Tuning a minibinder against a flavodoxin domain

The target is a flavodoxin domain-containing protein from Bacillota.

Target sequence: MVKIAVIYATKTNHSKKLAQAIASALNIEAQNIKENPILKGIDMIFIVGGIYGGVSMPELIEYVNKIDEQTLKHAALVTSCASGKQMQTVVRSILEEKAVKVLDEFVCKGNFLFVSAKHPNSNDLKEAADFALKIASSNI

The site is made mostly of target loops: one carrying Lys11 and Thr12, one running from Tyr52 to a helix at Pro58 and Glu59, and one presenting hydrophobic Phe112, Leu113, Phe114 and Val115. The binder, 90 residues long, faces them with its first and third helices.

Starting binder sequence: NPNLTPAERRIVRSFRRDILRHKKRLKKIKKAIDKGRHEEAKRLLEELMEDVERNIAEIEALGMPGLKELHEEMIIAKYYVIGYRYQLNQ

Folding the sequences together gives this model.
Amino acid sequence: MVKIAVIYATKTNHSKKLAQAIASALNIEAQNIKENPILKGIDMIFIVGGIYGGVSMPELIEYVNKIDEQTLKHAALVTSCASGKQMQTVVRSILEEKAVKVLDEFVCKGNFLFVSAKHPNSNDLKEAADFALKIASSNI
Amino acid sequence: NPNLTPAERRIVRSFRRDILRHKKRLKKIKKAIDKGRHEEAKRLLEELMEDVERNIAEIEALGMPGLKELHEEMIIAKYYVIGYRYQLNQ
């Protein structure tokens, strides 16, 4: 049985909505990195985060640097960015240094700051959920 | 928002003007970085950070529910500044 965790980094609701859609599809709970989620016995992690000025939140980078779980073999990244062309490259590098294979990355395009779009739209949420189901089913 | 007083609406409009100005400043900073004008980008970043942090503090002090979305957008602007600052340190 593959044990999966979904973690997210945000001070707002953007990544939380994506993470909740993914976690709901996998029938688990999304956990905010500020709660210092414990990864004991976790085989696969979904990491949900935004890119701001080309970089993940510093708090996410710090959390990923502190990961020290021997059962963790795989990760998938779920990324929100204005251009739709940016990825969680620092997070990926850290995971690979720890011998955690990043299986795939889903990138969700969003508006650059404001005005009307506070959250990922419903299609983005559906696509993120479908991505998570595909990754999870392919690695059982 | 139908429940805002005229004074509250003026406050919301003022912060909306500020965040739109900050958005333009972030685009100018990105262009400066892309063109290798790193000292100009650093100066613009620090000026913007001061203004964004002041806006965040002002919104938090007011405690108006009508500013929740603008508060979140100001926090996002702060993370953009942090990210560009990181790029300039590479």

Every structure and effect on binding described here comes from computation, not experiment. Each mutant is built on, and compared with, the best design so far, called the baseline.

In the binder's third helix, Glu73 rests against target Leu113 and Phe114 and hydrogen bonds to the Phe114 backbone. Would mutating glutamate 73 to asparagine be worthwhile?

Result: Yes, predicted binding improves, and Asn73 joins the baseline. It keeps the same contacts, while binder Tyr86 gains one with target Val90. A neutral amide may be easier than a charge to bury beside this hydrophobic loop.

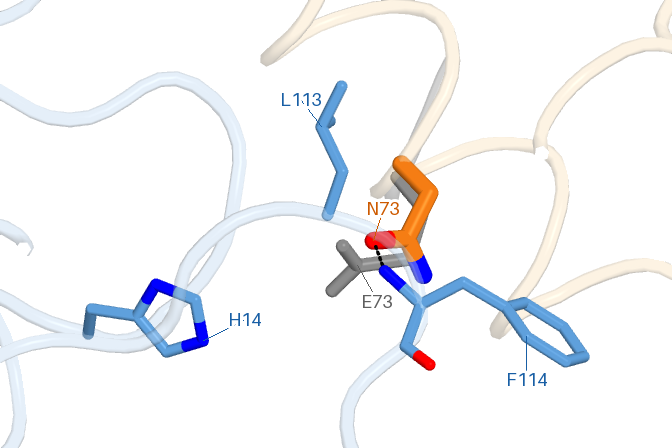
Glutamate 73 to asparagine, with the old side chain gray, the new one orange, and target His14, Leu113 and Phe114 blue. In every panel, a dashed line is a polar contact in that particular model; the text follows the consensus of the predictions, so the two can differ.

Further along that helix, binder Ile82 touches target Pro58. What's the verdict on isoleucine 82 to tyrosine?

Result: Unfavourable, with weaker predicted binding. Tyrosine still touches Pro58, so the contacts do not explain the loss.

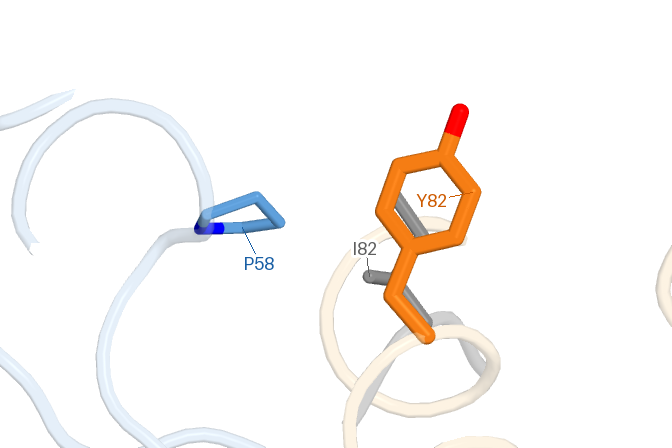
Isoleucine 82 to tyrosine, beside target Pro58.

Binder Tyr84, also in the third helix, lies against target Gly53. Does mutating tyrosine 84 to tryptophan tighten or loosen modelled binding?

Result: It loosens, by the prediction. The Gly53 contact stays, but binder Tyr86 loses target Val90. The larger ring may shift this end of the helix.

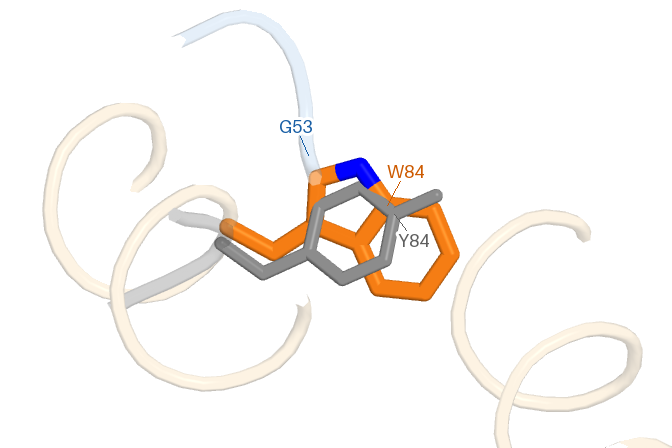
Tyrosine 84 to tryptophan, beside target Gly53.

In the first helix, binder Ile19 meets target Leu113 and Phe114. If isoleucine 19 were changed to tyrosine, would the mutation be worth keeping?

Result: No, predicted binding declines. Tyrosine trades that packing for a hydrogen bond to the Leu113 backbone. Binder Tyr80 gains contact with Leu113, but binder Asn73 loses it, and binder Lys23 and Lys27 both lose target Phe112. The ring probably crowds the loop.

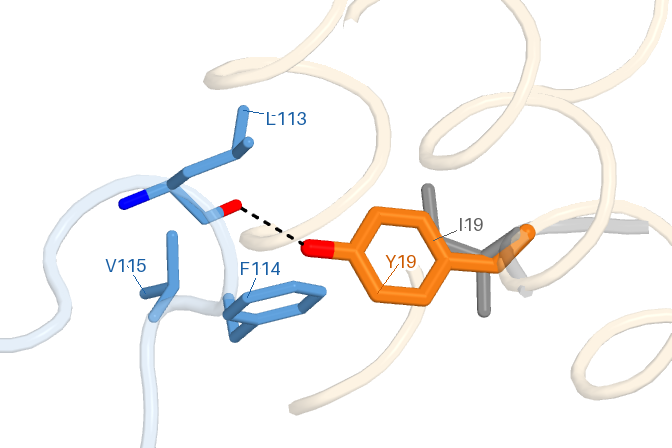
Isoleucine 19 to tyrosine, with target Leu113, Phe114 and Val115.

One turn along, binder Lys23 lies across target Phe112 and Leu113. What's the verdict on lysine 23 to arginine?

Result: Favourable. Computed binding improves, and Arg23 is carried forward. It touches the same residues, and binder Tyr86 loses target Val90, so the contacts offer no clear explanation. Arginine's broad, flat guanidinium group may cover the loop better.

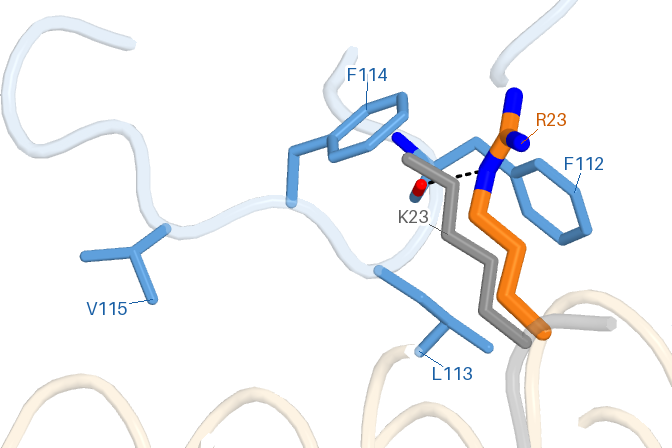
Lysine 23 to arginine, with target Phe112 through Val115.

Binder Arg23 now sits against target Phe112 and Leu113. With arginine 23 changed to glutamate, is modelled binding tightened or loosened?

Result: Greatly loosened, in the prediction. Glutamate keeps only Leu113. Although binder Tyr80 picks up Leu113, binder Asn73 loses both that contact and its bond to the target Phe114 backbone, and binder Glu72 leaves target Thr12. Shorter reach and reversed charge could both contribute.

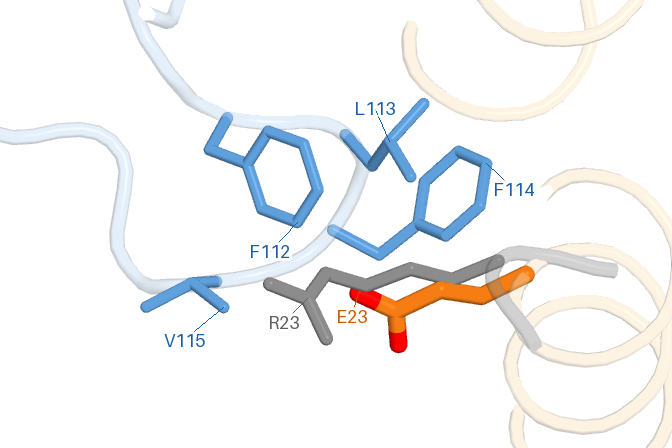
Arginine 23 to glutamate, with target Phe112 through Val115.

Back in the third helix, binder Tyr84 still covers target Gly53. Would tyrosine 84 to arginine be worth adopting?

Result: No, binding is predicted to decline. Arginine reaches Gly53, but binder Gln87 loses its hydrogen bond to that residue's backbone. A flexible, charged side chain may settle less well on glycine than the tyrosine ring does.

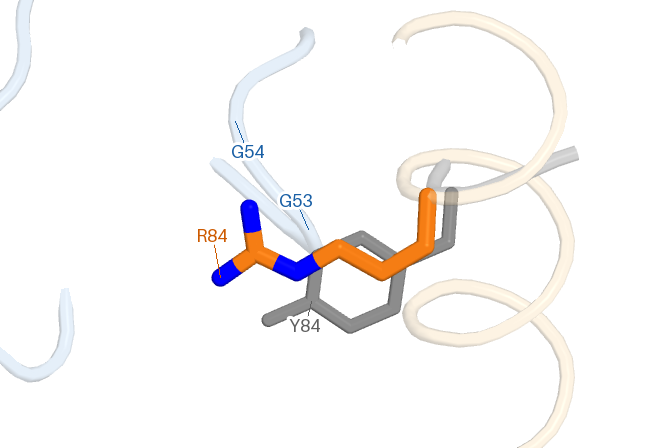
Tyrosine 84 to arginine, near target Gly53 and Gly54.

Binder Leu70, in the third helix, makes no consistent contact with the target in this baseline. What's the verdict on leucine 70 to lysine?

Result: Neutral. Predicted binding is essentially unchanged, and the baseline keeps leucine. Lysine only grazes target Phe114, which suggests a position at the rim of the interface.

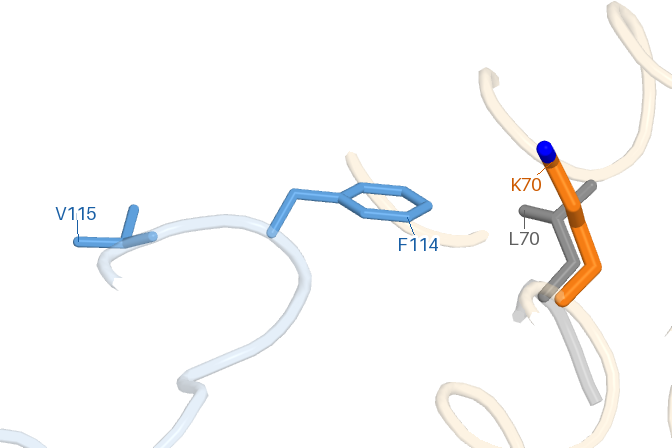
Leucine 70 to lysine, with target Phe114 and Val115.

Binder Ile19 currently touches only target Leu113. Does isoleucine 19 to valine tighten or loosen computed binding?

Result: It tightens, by the prediction, and Val19 enters the baseline. Valine contacts both target Leu113 and Phe114. Binder Arg23 gains a hydrogen bond to the Leu113 backbone, and binder Asn73 switches its bond from the Phe114 backbone to target Asn111. Removing one carbon may let the loop sit more snugly.

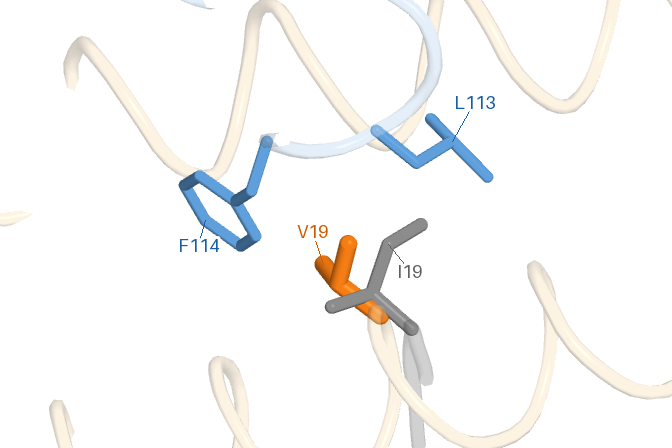
Isoleucine 19 to valine, with target Leu113 and Phe114.

From the third helix, binder Tyr79 touches target Lys11, Tyr52, Met57, Pro58 and Glu59, and hydrogen bonds to Glu59. Would tyrosine 79 to phenylalanine be worth keeping?

Result: No, modelled binding weakens. Phenylalanine retains only Tyr52 and Met57, and binder Glu72 loses target Thr12. The missing hydroxyl probably holds the ring in place through its bond to Glu59.

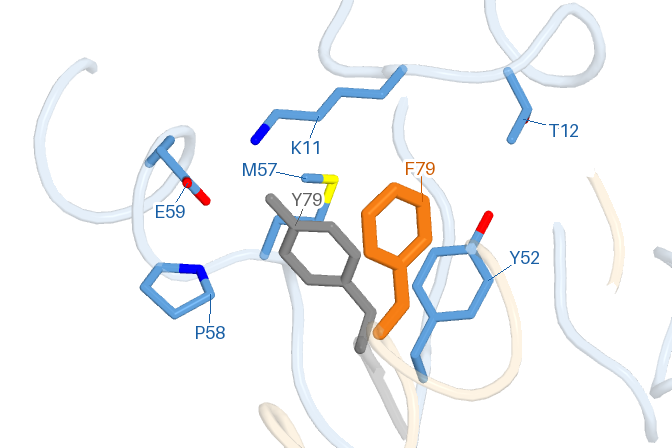
Tyrosine 79 to phenylalanine, among target Lys11, Tyr52, Met57, Pro58 and Glu59.

Binder Val19 sits against target Leu113 and Phe114. What's the verdict on valine 19 to leucine?

Result: Unfavourable, with weaker computed binding. Leucine touches only Phe114, binder Asn73 loses its bond to target Asn111, and binder Ile82 leaves target Pro58. Taken with isoleucine and tyrosine, this suggests that space here is tight.

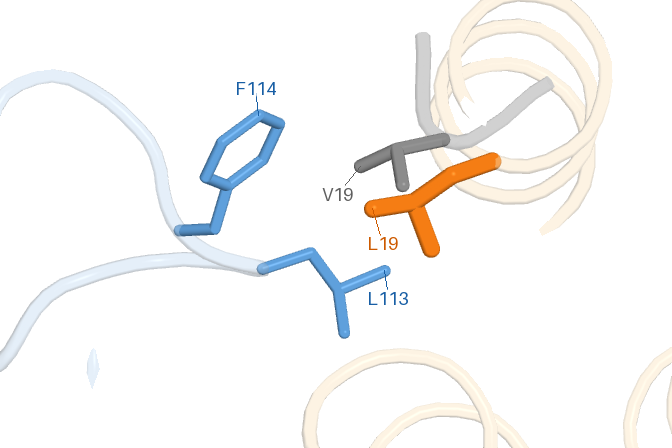
Valine 19 to leucine, with target Leu113 and Phe114.

Binder Tyr79 spans from target Lys11 to Tyr52, Met57, Pro58 and Glu59. With tyrosine 79 changed to proline, is predicted binding tightened or loosened?

Result: Sharply loosened, in the model. Proline keeps only Lys11 and Tyr52, while binder Glu72 and Tyr80 lose target Thr12 and Gly53 respectively. New contacts elsewhere with target Leu113 and the Phe114 backbone do not compensate. Besides removing the aromatic ring and hydroxyl, proline lacks a backbone NH and may distort the helix.

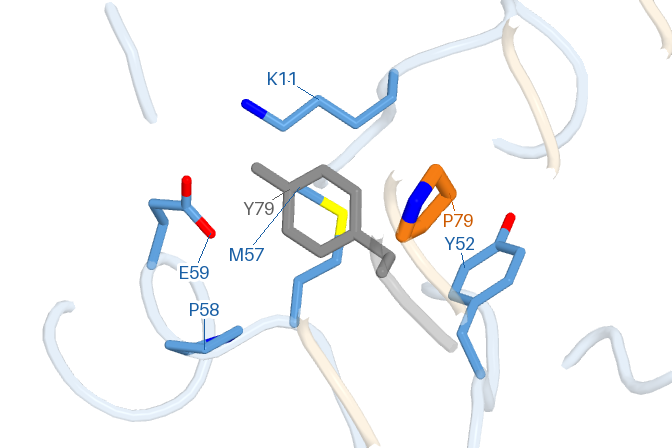
Tyrosine 79 to proline, among target Lys11, Tyr52, Met57, Pro58 and Glu59.

Target Gly53 remains the sole partner of binder Tyr84. Would tyrosine 84 to leucine be a useful swap?

Result: No, predicted binding falls. Leucine also touches Gly53, so the contacts leave the difference unexplained. Since tryptophan and arginine fall short too, a flat ring of moderate size may best suit glycine's exposed backbone.

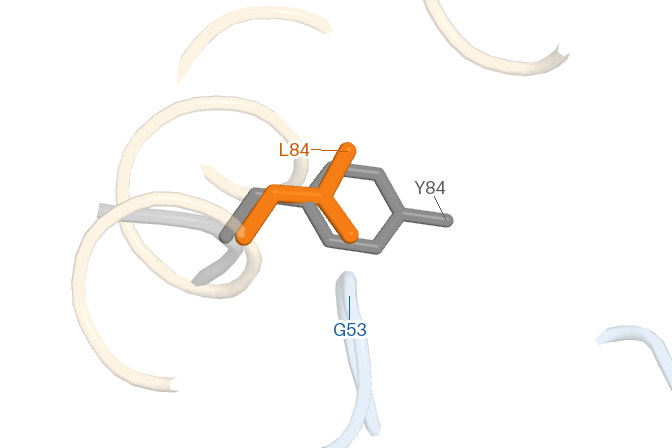
Tyrosine 84 to leucine, beside target Gly53.

Binder Arg23 now contacts target Phe112, Leu113 and Val115 and bonds to the Leu113 backbone. What's the verdict on arginine 23 to histidine?

Result: Strongly unfavourable, with much weaker predicted binding. Histidine keeps the packing but not the hydrogen bond. Binder Lys27 also loses Phe112, and binder Asn73 loses its bond to target Asn111. Histidine, shorter and mostly uncharged, seems unable to grip the backbone as arginine does.

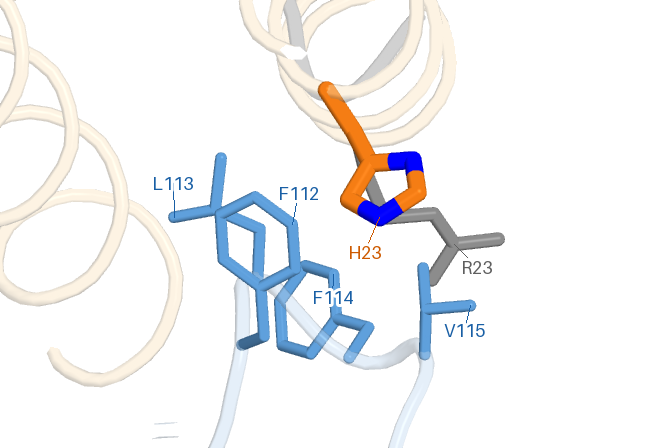
Arginine 23 to histidine, with target Phe112 through Val115.

In the third helix, binder Glu72 leans on target Thr12. Does glutamate 72 to leucine tighten or loosen modelled binding?

Result: It loosens, by the prediction. Leucine keeps the Thr12 contact, so no lost contact accounts for this. The polar surroundings may favor a polar side chain.

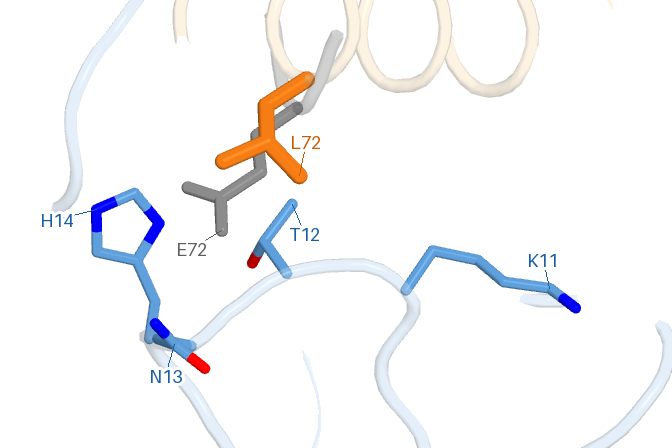
Glutamate 72 to leucine, with target Lys11, Thr12, Asn13 and His14.

Binder Arg23 still meets target Phe112, Leu113 and Val115, with its bond to the Leu113 backbone. Would arginine 23 to asparagine be worth adopting?

Result: No, predicted binding drops steeply. Asparagine keeps Phe112 and Leu113 but loses Val115 and the hydrogen bond, while binder Arg16, Glu69 and Leu70 all lose target Phe114. As with glutamate and histidine, the likely cause is lost length, lost positive charge or both.

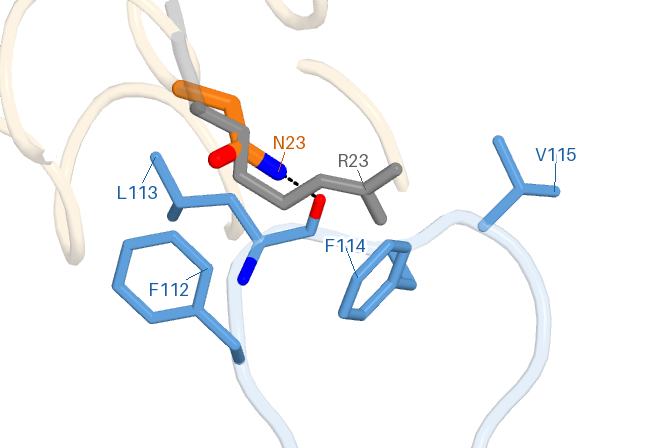
Arginine 23 to asparagine, with target Phe112 through Val115.

The best design carries glutamate 73 to asparagine, lysine 23 to arginine and isoleucine 19 to valine. It is predicted to bind far better than the starting design, with a confidently modelled interface.

Final binder sequence: NPNLTPAERRIVRSFRRDVLRHRKRLKKIKKAIDKGRHEEAKRLLEELMEDVERNIAEIEALGMPGLKELHENMIIAKYYVIGYRYQLNQ

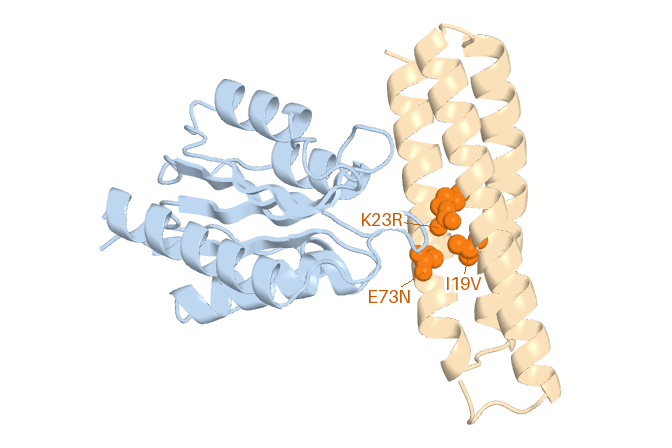
The final complex, with the target pale blue, the binder pale orange, and binder side chains Val19, Arg23 and Asn73 as orange spheres.

Against the target's hydrophobic loop, Phe112 through Val115, the predictions favor a compact valine at binder position 19, a long, positive arginine at 23 that can bond to the backbone, and a neutral, hydrogen-bonding asparagine at 73. Across the rest of the site, they favor tyrosine at binder position 79, its hydroxyl reaching target Glu59, and tyrosine at 84 over target Gly53. Binder Glu72 and Ile82 each outperform the one alternative tried, while position 70 tolerates lysine. Binder Ile76 and Tyr80 also bridge the target's loops, but remain untested.

The predictions argue against extra bulk at binder position 19, against losing the hydroxyl at 79, and against tryptophan, arginine or leucine at 84. They argue most strongly against shorter neutral or acidic side chains at 23 and proline at 79.